User: Which surface of the bacterial ribonuclease VapC does this 88-residue minibinder cover?

Target: MKADVLVDTSIWIEYFNHRQSENGETVEDLLRKGRVVLTGIVVTELLQGAKLKNEFDAILNSILALPFLDATLNTWIEAGRIFYSLRKKGVTIPTTDVVLASLAKENQCLLFSLDSHFERIPGLKLYPEPVLKRPR

Starting binder: MSRREWLRENAERLIRYLRRKAAEGKLNDPETIVKMARAAINIVRRADDLSDEERKELAKEILREGGVSEEDIKILDKELDEILKEME

Here is the predicted structure of the unmutated complex.
């Protein structure tokens, strides 16, 4: 069974606004294959962006039935550790992003995001999976 | 959280979601019913200690508890097998 994919808010926005884009089609495929997982930060960020009730309801109908990852005390502690460690190296990443990273690592998920900040987090696996045996 | 505890919590959440849709009169559309079947399979396929047949029966129980009719559940039987294969 392939790893689950935690899709962050930036990718979800592209899916909702540009369904036929490369990323929009990728999310559609991941959803069909049951690989997408949800977390509370993404829920809040998506819903806070809705301006009309029908937008709010459409977002809910798209995500509310997805498998959900809860944060625990250990999730929050590890997020703090990630932030602290990176700051000592002169790298600052938003708190919400380190929490997503903590969740993804804890649950052995790939994180799918437009934000290159995630490349700086040690041990975090990113979607798409690395391609082996066919280098260019 | 343990795998069993996660499965229980996600199944209960889906059941509440289904009951809300049923109360709104939104569980009579075939596309919606298939979508909810996919959601149920997506949860139960993560039960490592169950066979695919046992997973399918658990998905039917989630749908039943959520308010999907026995008639619709019977129609879904082959669709549930196809969804399980697709999500392997």
């Amino acid at each position: 069974m392939k790893a689950d994919v935690l899709v962050d808010t930036s990718i979800w926005i592209e899916y909702f606004n540009h369904r036929q884009s490369e990323n929009g089609e990728t999310v559609e495929d991941l959803l069909r294959k049951g690989r997408v997982v949800l977390t509370g930060i993404v829920v809040t960020e998506l819903l806070q962006g809705a301006k009309l009730k029908n937008e709010f309801d459409a977002i809910l109908n798209s995500i509310l039935a997805l498998p959900f990852l809860d944060a625990t005390l250990n999730t929050w502690i590890e997020a703090g550790r990630i932030f602290y460690s990176l700051r000592k190296k002169g790298v600052t990443i938003p708190t919400t992003d380190v929490v997503l990273a903590s969740l993804a690592k804890e649950n052995q998920c790939l994180l799918f995001s437009l934000d290159s900040h995630f490349e700086r987090i040690p041990g975090l696996k990113l979607y798409p999976e690395p391609v082996l045996k066919r280098p260019r | 959280m343990s795998r069993r505890e996660w499965l229980r919590e996600n199944a209960e959440r889906l059941i509440r979601y289904l009951r809300r849709k049923a109360a709104e009169g939104k569980l009579n559309d075939p596309e919606t019913i298939v979508k909810m079947a996919r959601a149920a399979i997506n949860i139960v396929r993560r039960a490592d200690d169950l066979s695919d047949e046992e997973r399918k029966e658990l998905a039917k129980e989630i749908l039943r508890e959520g308010g999907v009719s026995e008639e619709d559940i019977k129609i879904l039987d082959k669709e549930l097998d196809e969804i399980l294969k697709e999500m392997e």

Expert: Mostly loops and neighboring helical residues. The binder's first helix lies along target L64 to D70, while its second and fourth cover target R32 to G34, the second also reaching D4. All structures and outcomes here are computed, so experiments could disagree.

User: Would mutating the binder's N to T at position 10, Y to L at 17 and K to N at 35 make predicted binding better or worse?

Expert: Much worse. Position 10 loses its hydrogen bond to the target's F68 backbone, and L17 keeps contact with target L64 but not A65. Both shorter side chains may lack reach. Position 35 has no lasting contact either way.

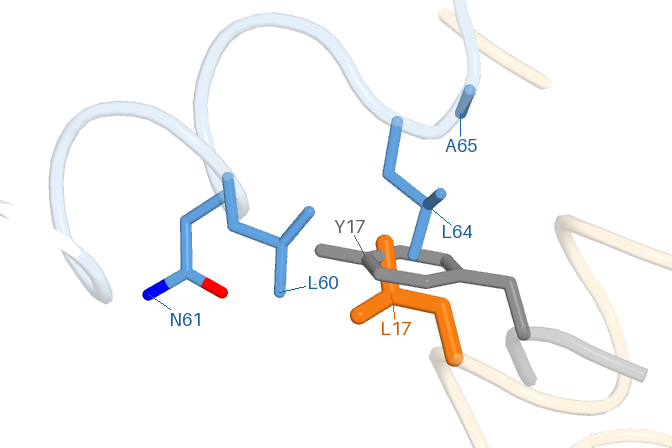
Y to L at position 17 near target L64 and A65, with the old side chain gray, the new orange and target residues blue. Only one of the repeated predictions is pictured each time, with dashes for its possible hydrogen bonds; the text goes by what most predictions agree on, which may be fewer bonds.

User: Does affinity rise or fall with A to I at position 39, R to Q at 45, E to D at 86 and M to I at 87?

Expert: Predicted affinity falls sharply, with no reliable binding arrangement. Isoleucine may crowd target A65, where alanine fits, while the original salt bridges to target D4 and R32 are also at risk.

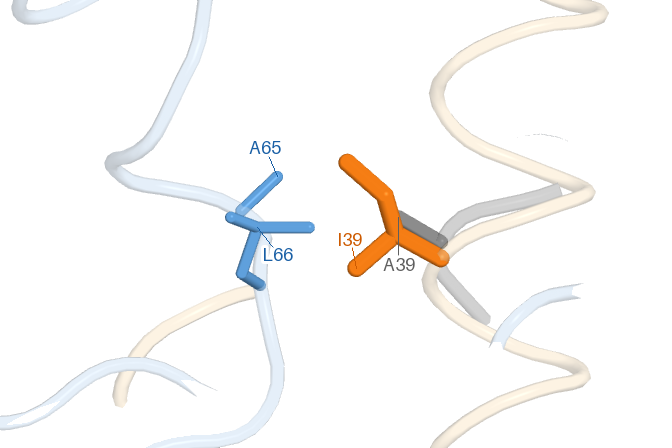
A to I at position 39, overlaid on the earlier pose, near target A65 and L66.

User: Classify the effect of K to G at position 35, R to I at 45 and E to D at 86.

Expert: Predicted binding is greatly decreased, and placement is uncertain. Isoleucine cannot reproduce R45's bonds to target D4 and G34, and glycine may loosen the helix.

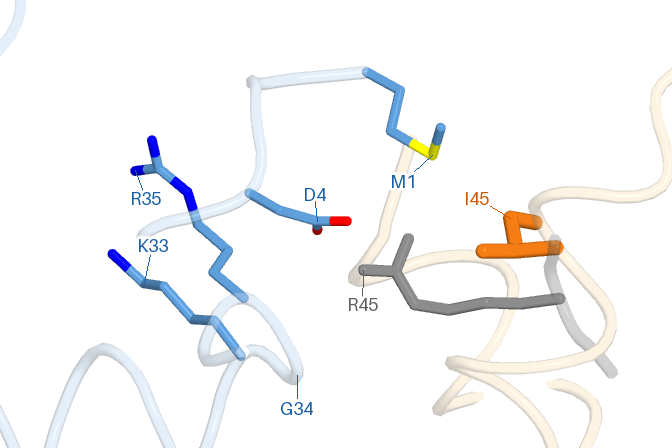
R to I at position 45 near target D4 and G34.

User: Would W to M at position 6, K to L at 21, N to Q at 42 and D to E at 48 help or hurt?

Expert: They hurt predicted binding. Q42 adds hydrogen bonds to the backbone of target G34 and V36. But M6 rests on target L69, giving up tryptophan's packing on P67 and bond to F68, which may outweigh that gain.

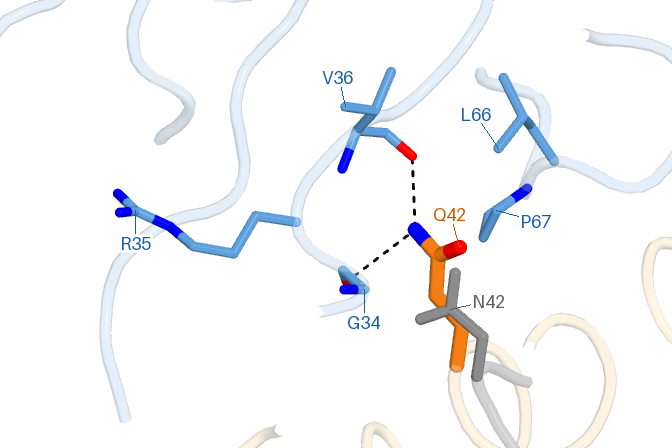
N to Q at position 42 near target G34, V36 and P67.

User: Is affinity gained or lost with E to D at position 9, L to Y at 14, N to G at 42 and E to V at 86?

Expert: Much is lost in the prediction, which gives no dependable pose. Glycine removes the side chain lying against target G34 and P67, and valine cannot form a salt bridge with target R32. Neither is tested alone.

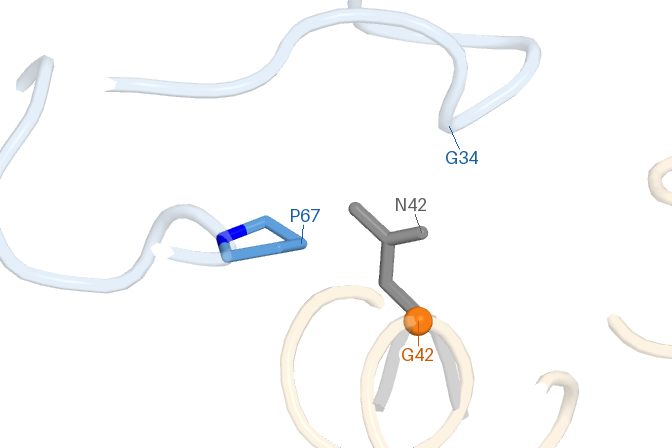
N to G at position 42, overlaid on the earlier pose, near target G34 and P67.

User: How would you classify N to Q at position 10, R to K at 20 and T to V at 32?

Expert: Predicted binding is increased, making this the best design so far. Q10 keeps the hydrogen bond to the target's F68 backbone, and the other two make no lasting contact. The longer amide may fit better, but the contacts don't explain the gain.

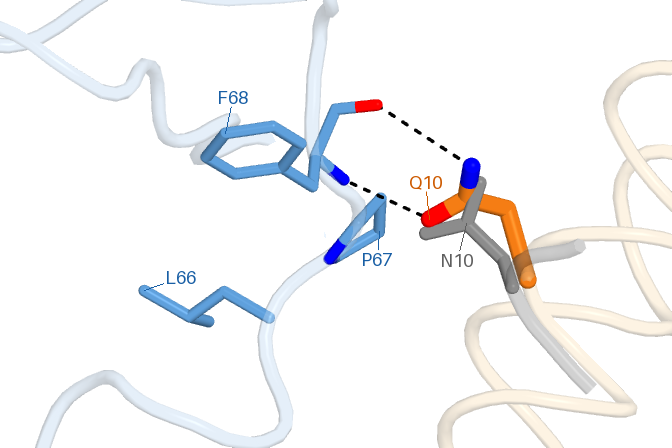
N to Q at position 10 near target P67 and F68.

User: Building on that, would R to W at position 13, M to V at 36, D to L at 48 and E to Y at 86 be better or worse?

Expert: Far worse, as modelled, with no trustworthy pose. Bulky rings replace flexible, charged side chains that lie against target F68 and R32, and they may not fit.

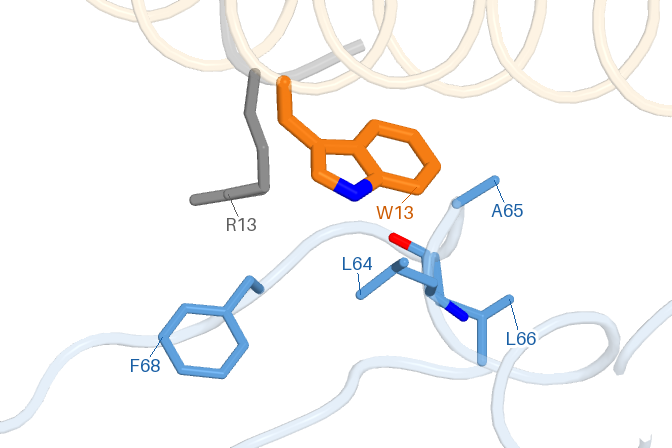
R to W at position 13, overlaid on the earlier pose, near target F68.

User: Do M to Q at position 36, R to I at 45 and M to F at 87 gain or lose affinity?

Expert: They lose heavily in the prediction, leaving placement unresolved. Isoleucine cannot supply R45's hydrogen bond to target G34, and phenylalanine may be too rigid where methionine fits against target K33 and G34.

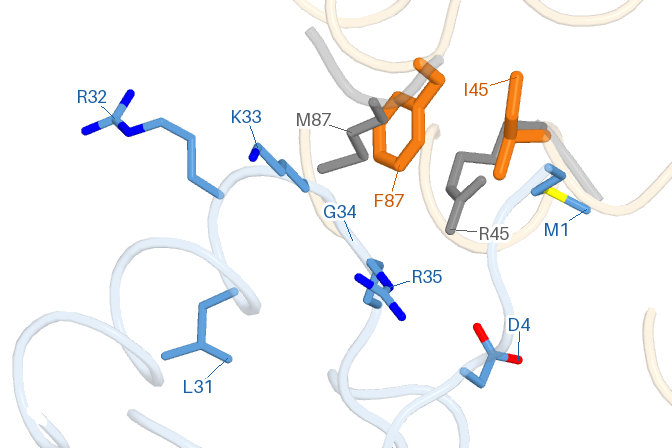
R to I at position 45 and M to F at 87, overlaid on the earlier pose, near target D4, K33 and G34.

User: Classify W to Y at position 6, Y to L at 17, R to L at 38 and M to L at 87.

Expert: Computed binding is greatly decreased, without a credible pose. The leucines cannot make Y17's hydrogen bond to target N61 or R38's to the target's R32 backbone, though blame cannot be apportioned.

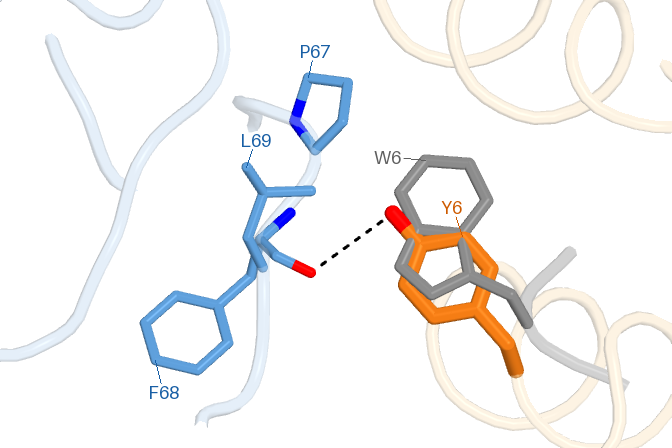
W to Y at position 6 near target P67, F68 and L69.

User: Would R to Y at position 45 alone help or hurt?

Expert: It hurts predicted binding badly, and no clear arrangement emerges. In this sequence, arginine's charge or its bond to the target's G34 backbone seems important.

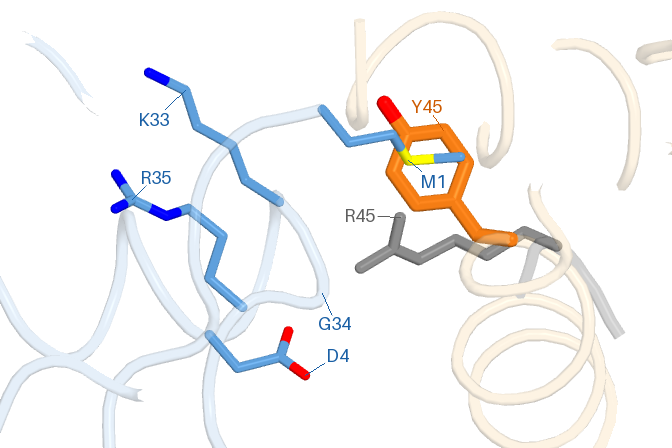
R to Y at position 45 near target M1, D4 and G34.

User: Does affinity rise or fall with R to E at position 4, E to K at 9, K to L at 21 and R to Y at 45?

Expert: Predicted affinity rises, and this becomes the best design so far. K9 turns a like-charge encounter with target D70 into a salt bridge. Y45 trades the bond to target G34 for packing on M1, L21 drops a bond to target N61, and E4 makes no lasting contact. Since Y45 fares badly alone, its companions evidently compensate, plausibly through K9.

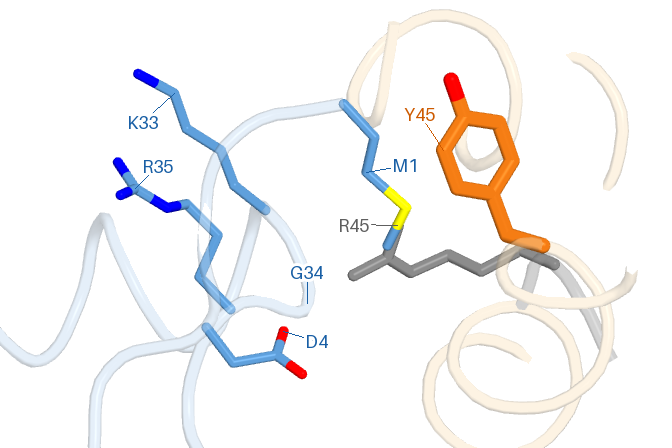
R to Y at position 45 near target M1, K33 and G34.

User: From there, how does L to Y at position 14 change binding?

Expert: It is greatly decreased in the model, with no reliable pose. Leucine nestles against target A65, where a larger, polar-tipped ring probably lacks room.

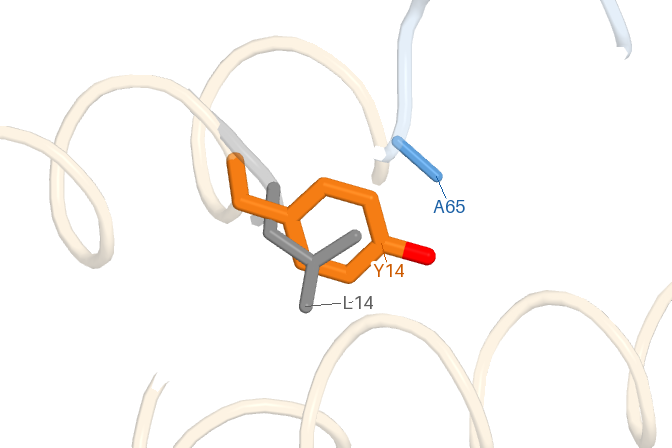
L to Y at position 14 near target A65.

User: Would Q to A at position 10, L to V at 14 and M to Q at 36 be better or worse?

Expert: Far worse, by prediction, with placement uncertain. Alanine cannot make the bond to target F68, and the two nonpolar residues covering target A65 become smaller or polar.

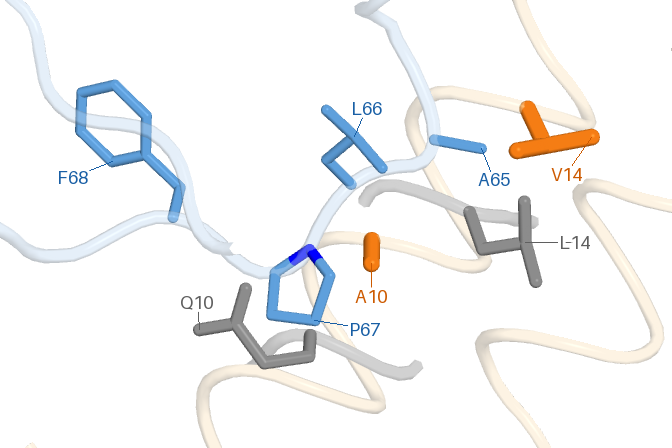
Q to A at position 10 and L to V at 14 near target A65 and F68.

User: Is affinity gained or lost with W to M at position 6, Y to E at 17, N to Q at 42 and Y to K at 45?

Expert: Predicted affinity drops steeply. Q42 again bonds to the target's backbone, but three aromatic rings disappear, probably a greater cost. M6 has no lasting contact, E17 retains only target L64, and K45 merely grazes target K33 and G34.

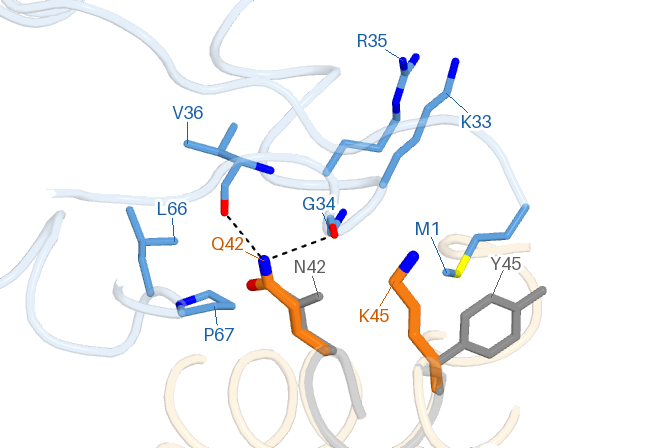
N to Q at position 42 and Y to K at 45 near target M1, G34 and V36.

User: Classify I to L at position 33.

Expert: Predicted binding is essentially unchanged, so isoleucine stays. These similar nonpolar residues both lack lasting target contact.

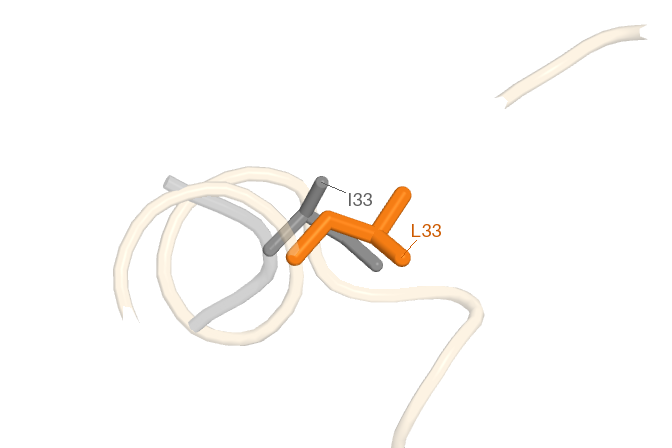
I to L at position 33, with no target residue close enough to draw.

User: Would Q to Y at position 10 help or hurt?

Expert: It hurts greatly in the model, leaving no dependable pose. Tyrosine's rigid ring probably cannot reproduce the amide's bond to the target's F68 backbone.

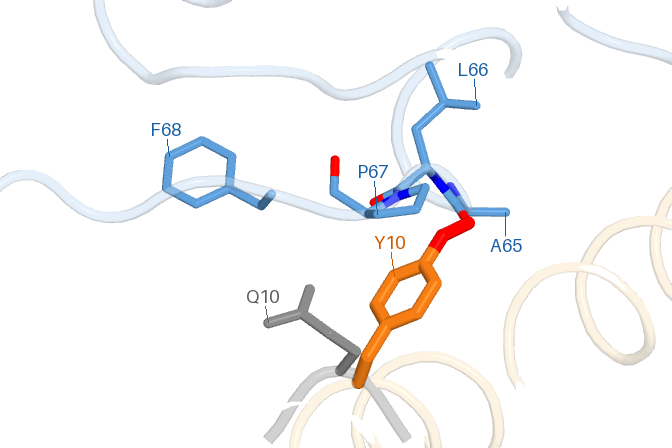
Q to Y at position 10 near target P67 and F68.

User: Does K to F at position 26 gain or lose affinity?

Expert: It loses predicted affinity. This loop lysine only brushes target N61, and phenylalanine makes no lasting contact. Binder R38 also stops packing against target R32, hinting at an indirect effect.

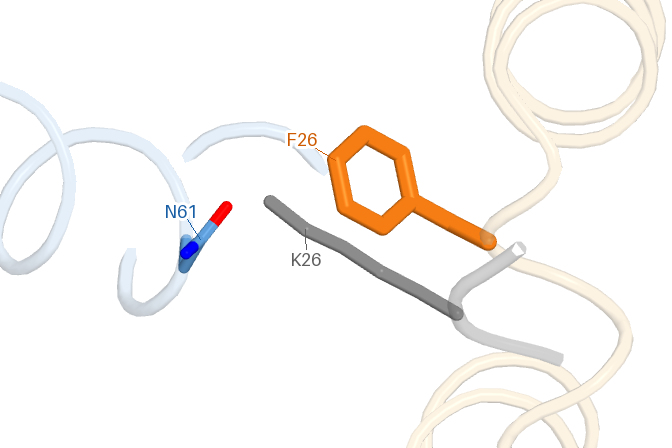
K to F at position 26 near target N61.

User: Classify R to K at position 55.

Expert: Predicted binding is increased, giving the best design so far. Neither side chain holds contact with the target. Elsewhere, binder Y45 gains packing and a backbone hydrogen bond at target G34, while binder Y17 loses its bond to target N61. A subtle repositioning may be responsible.

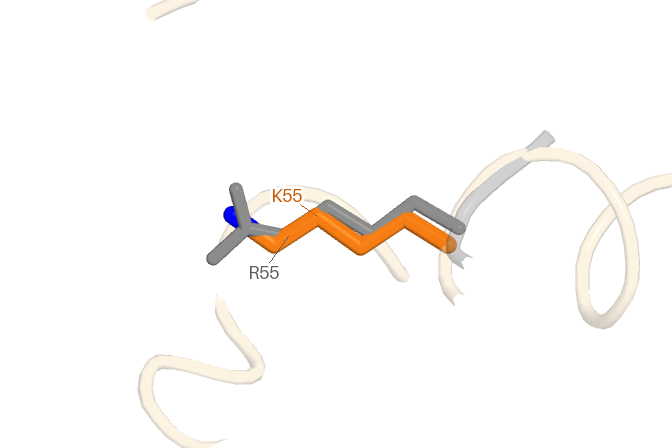
R to K at position 55, with no target residue close enough to draw.

User: Would Q to I at position 10, R to L at 13 and R to Y at 46 improve or worsen that design?

Expert: They worsen predicted binding greatly, with no clear pose. The replaced side chains provide hydrogen bonds to target F68 and G34 and salt bridges to target D70 and D4, which these uncharged substitutes are unlikely to match.

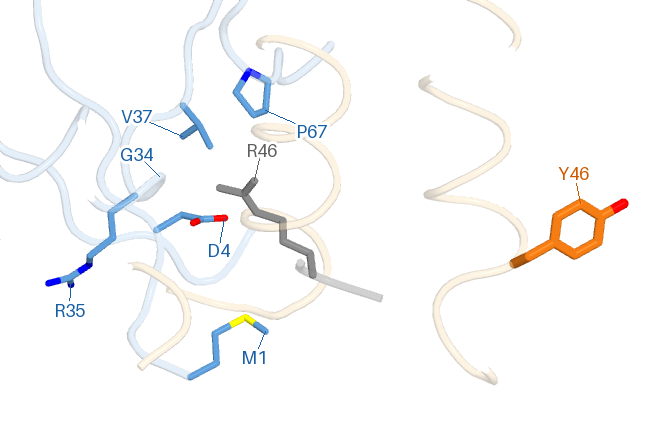
R to Y at position 46, overlaid on the earlier pose, near target D4 and G34.

User: Which design is best overall?

Expert: The one that adds K55 to the earlier E4, K9, Q10, K20, L21, V32 and Y45. It is predicted to bind far better than the start, with a confidently modelled interface.

Final binder: MSREEWLRKQAERLIRYLRKLAAEGKLNDPEVIVKMARAAINIVYRADDLSDEEKKELAKEILREGGVSEEDIKILDKELDEILKEME

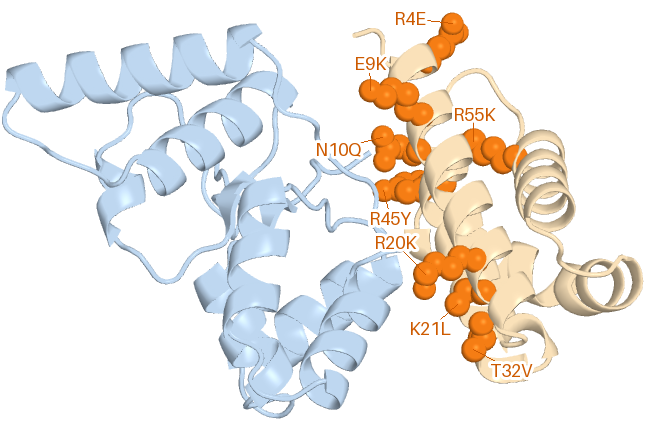
The final complex, with the target pale blue, the binder pale orange and side chains changed from the start as orange spheres.

User: What does this target want from a binder?

Expert: The predictions favor side chains that hydrogen-bond to its exposed backbone: binder W6 and Q10 to target F68, R38 to target R32, and Y45 and R46 to target G34. Around these, binder W6 and N42 pack against target P67, Y17 against target L64 and A65, and E86 and M87 against target R32 to G34. Positive side chains suit the target's acids, with binder R46 at D4 and R13, perhaps aided by K9, at D70.

They disfavor tyrosine at binder positions 10 and 14, phenylalanine at 26, and tyrosine at 45 without its accompanying mutations. Replacing W6, Y17, E86 or M87 also looks risky, although that evidence comes only from combined mutations.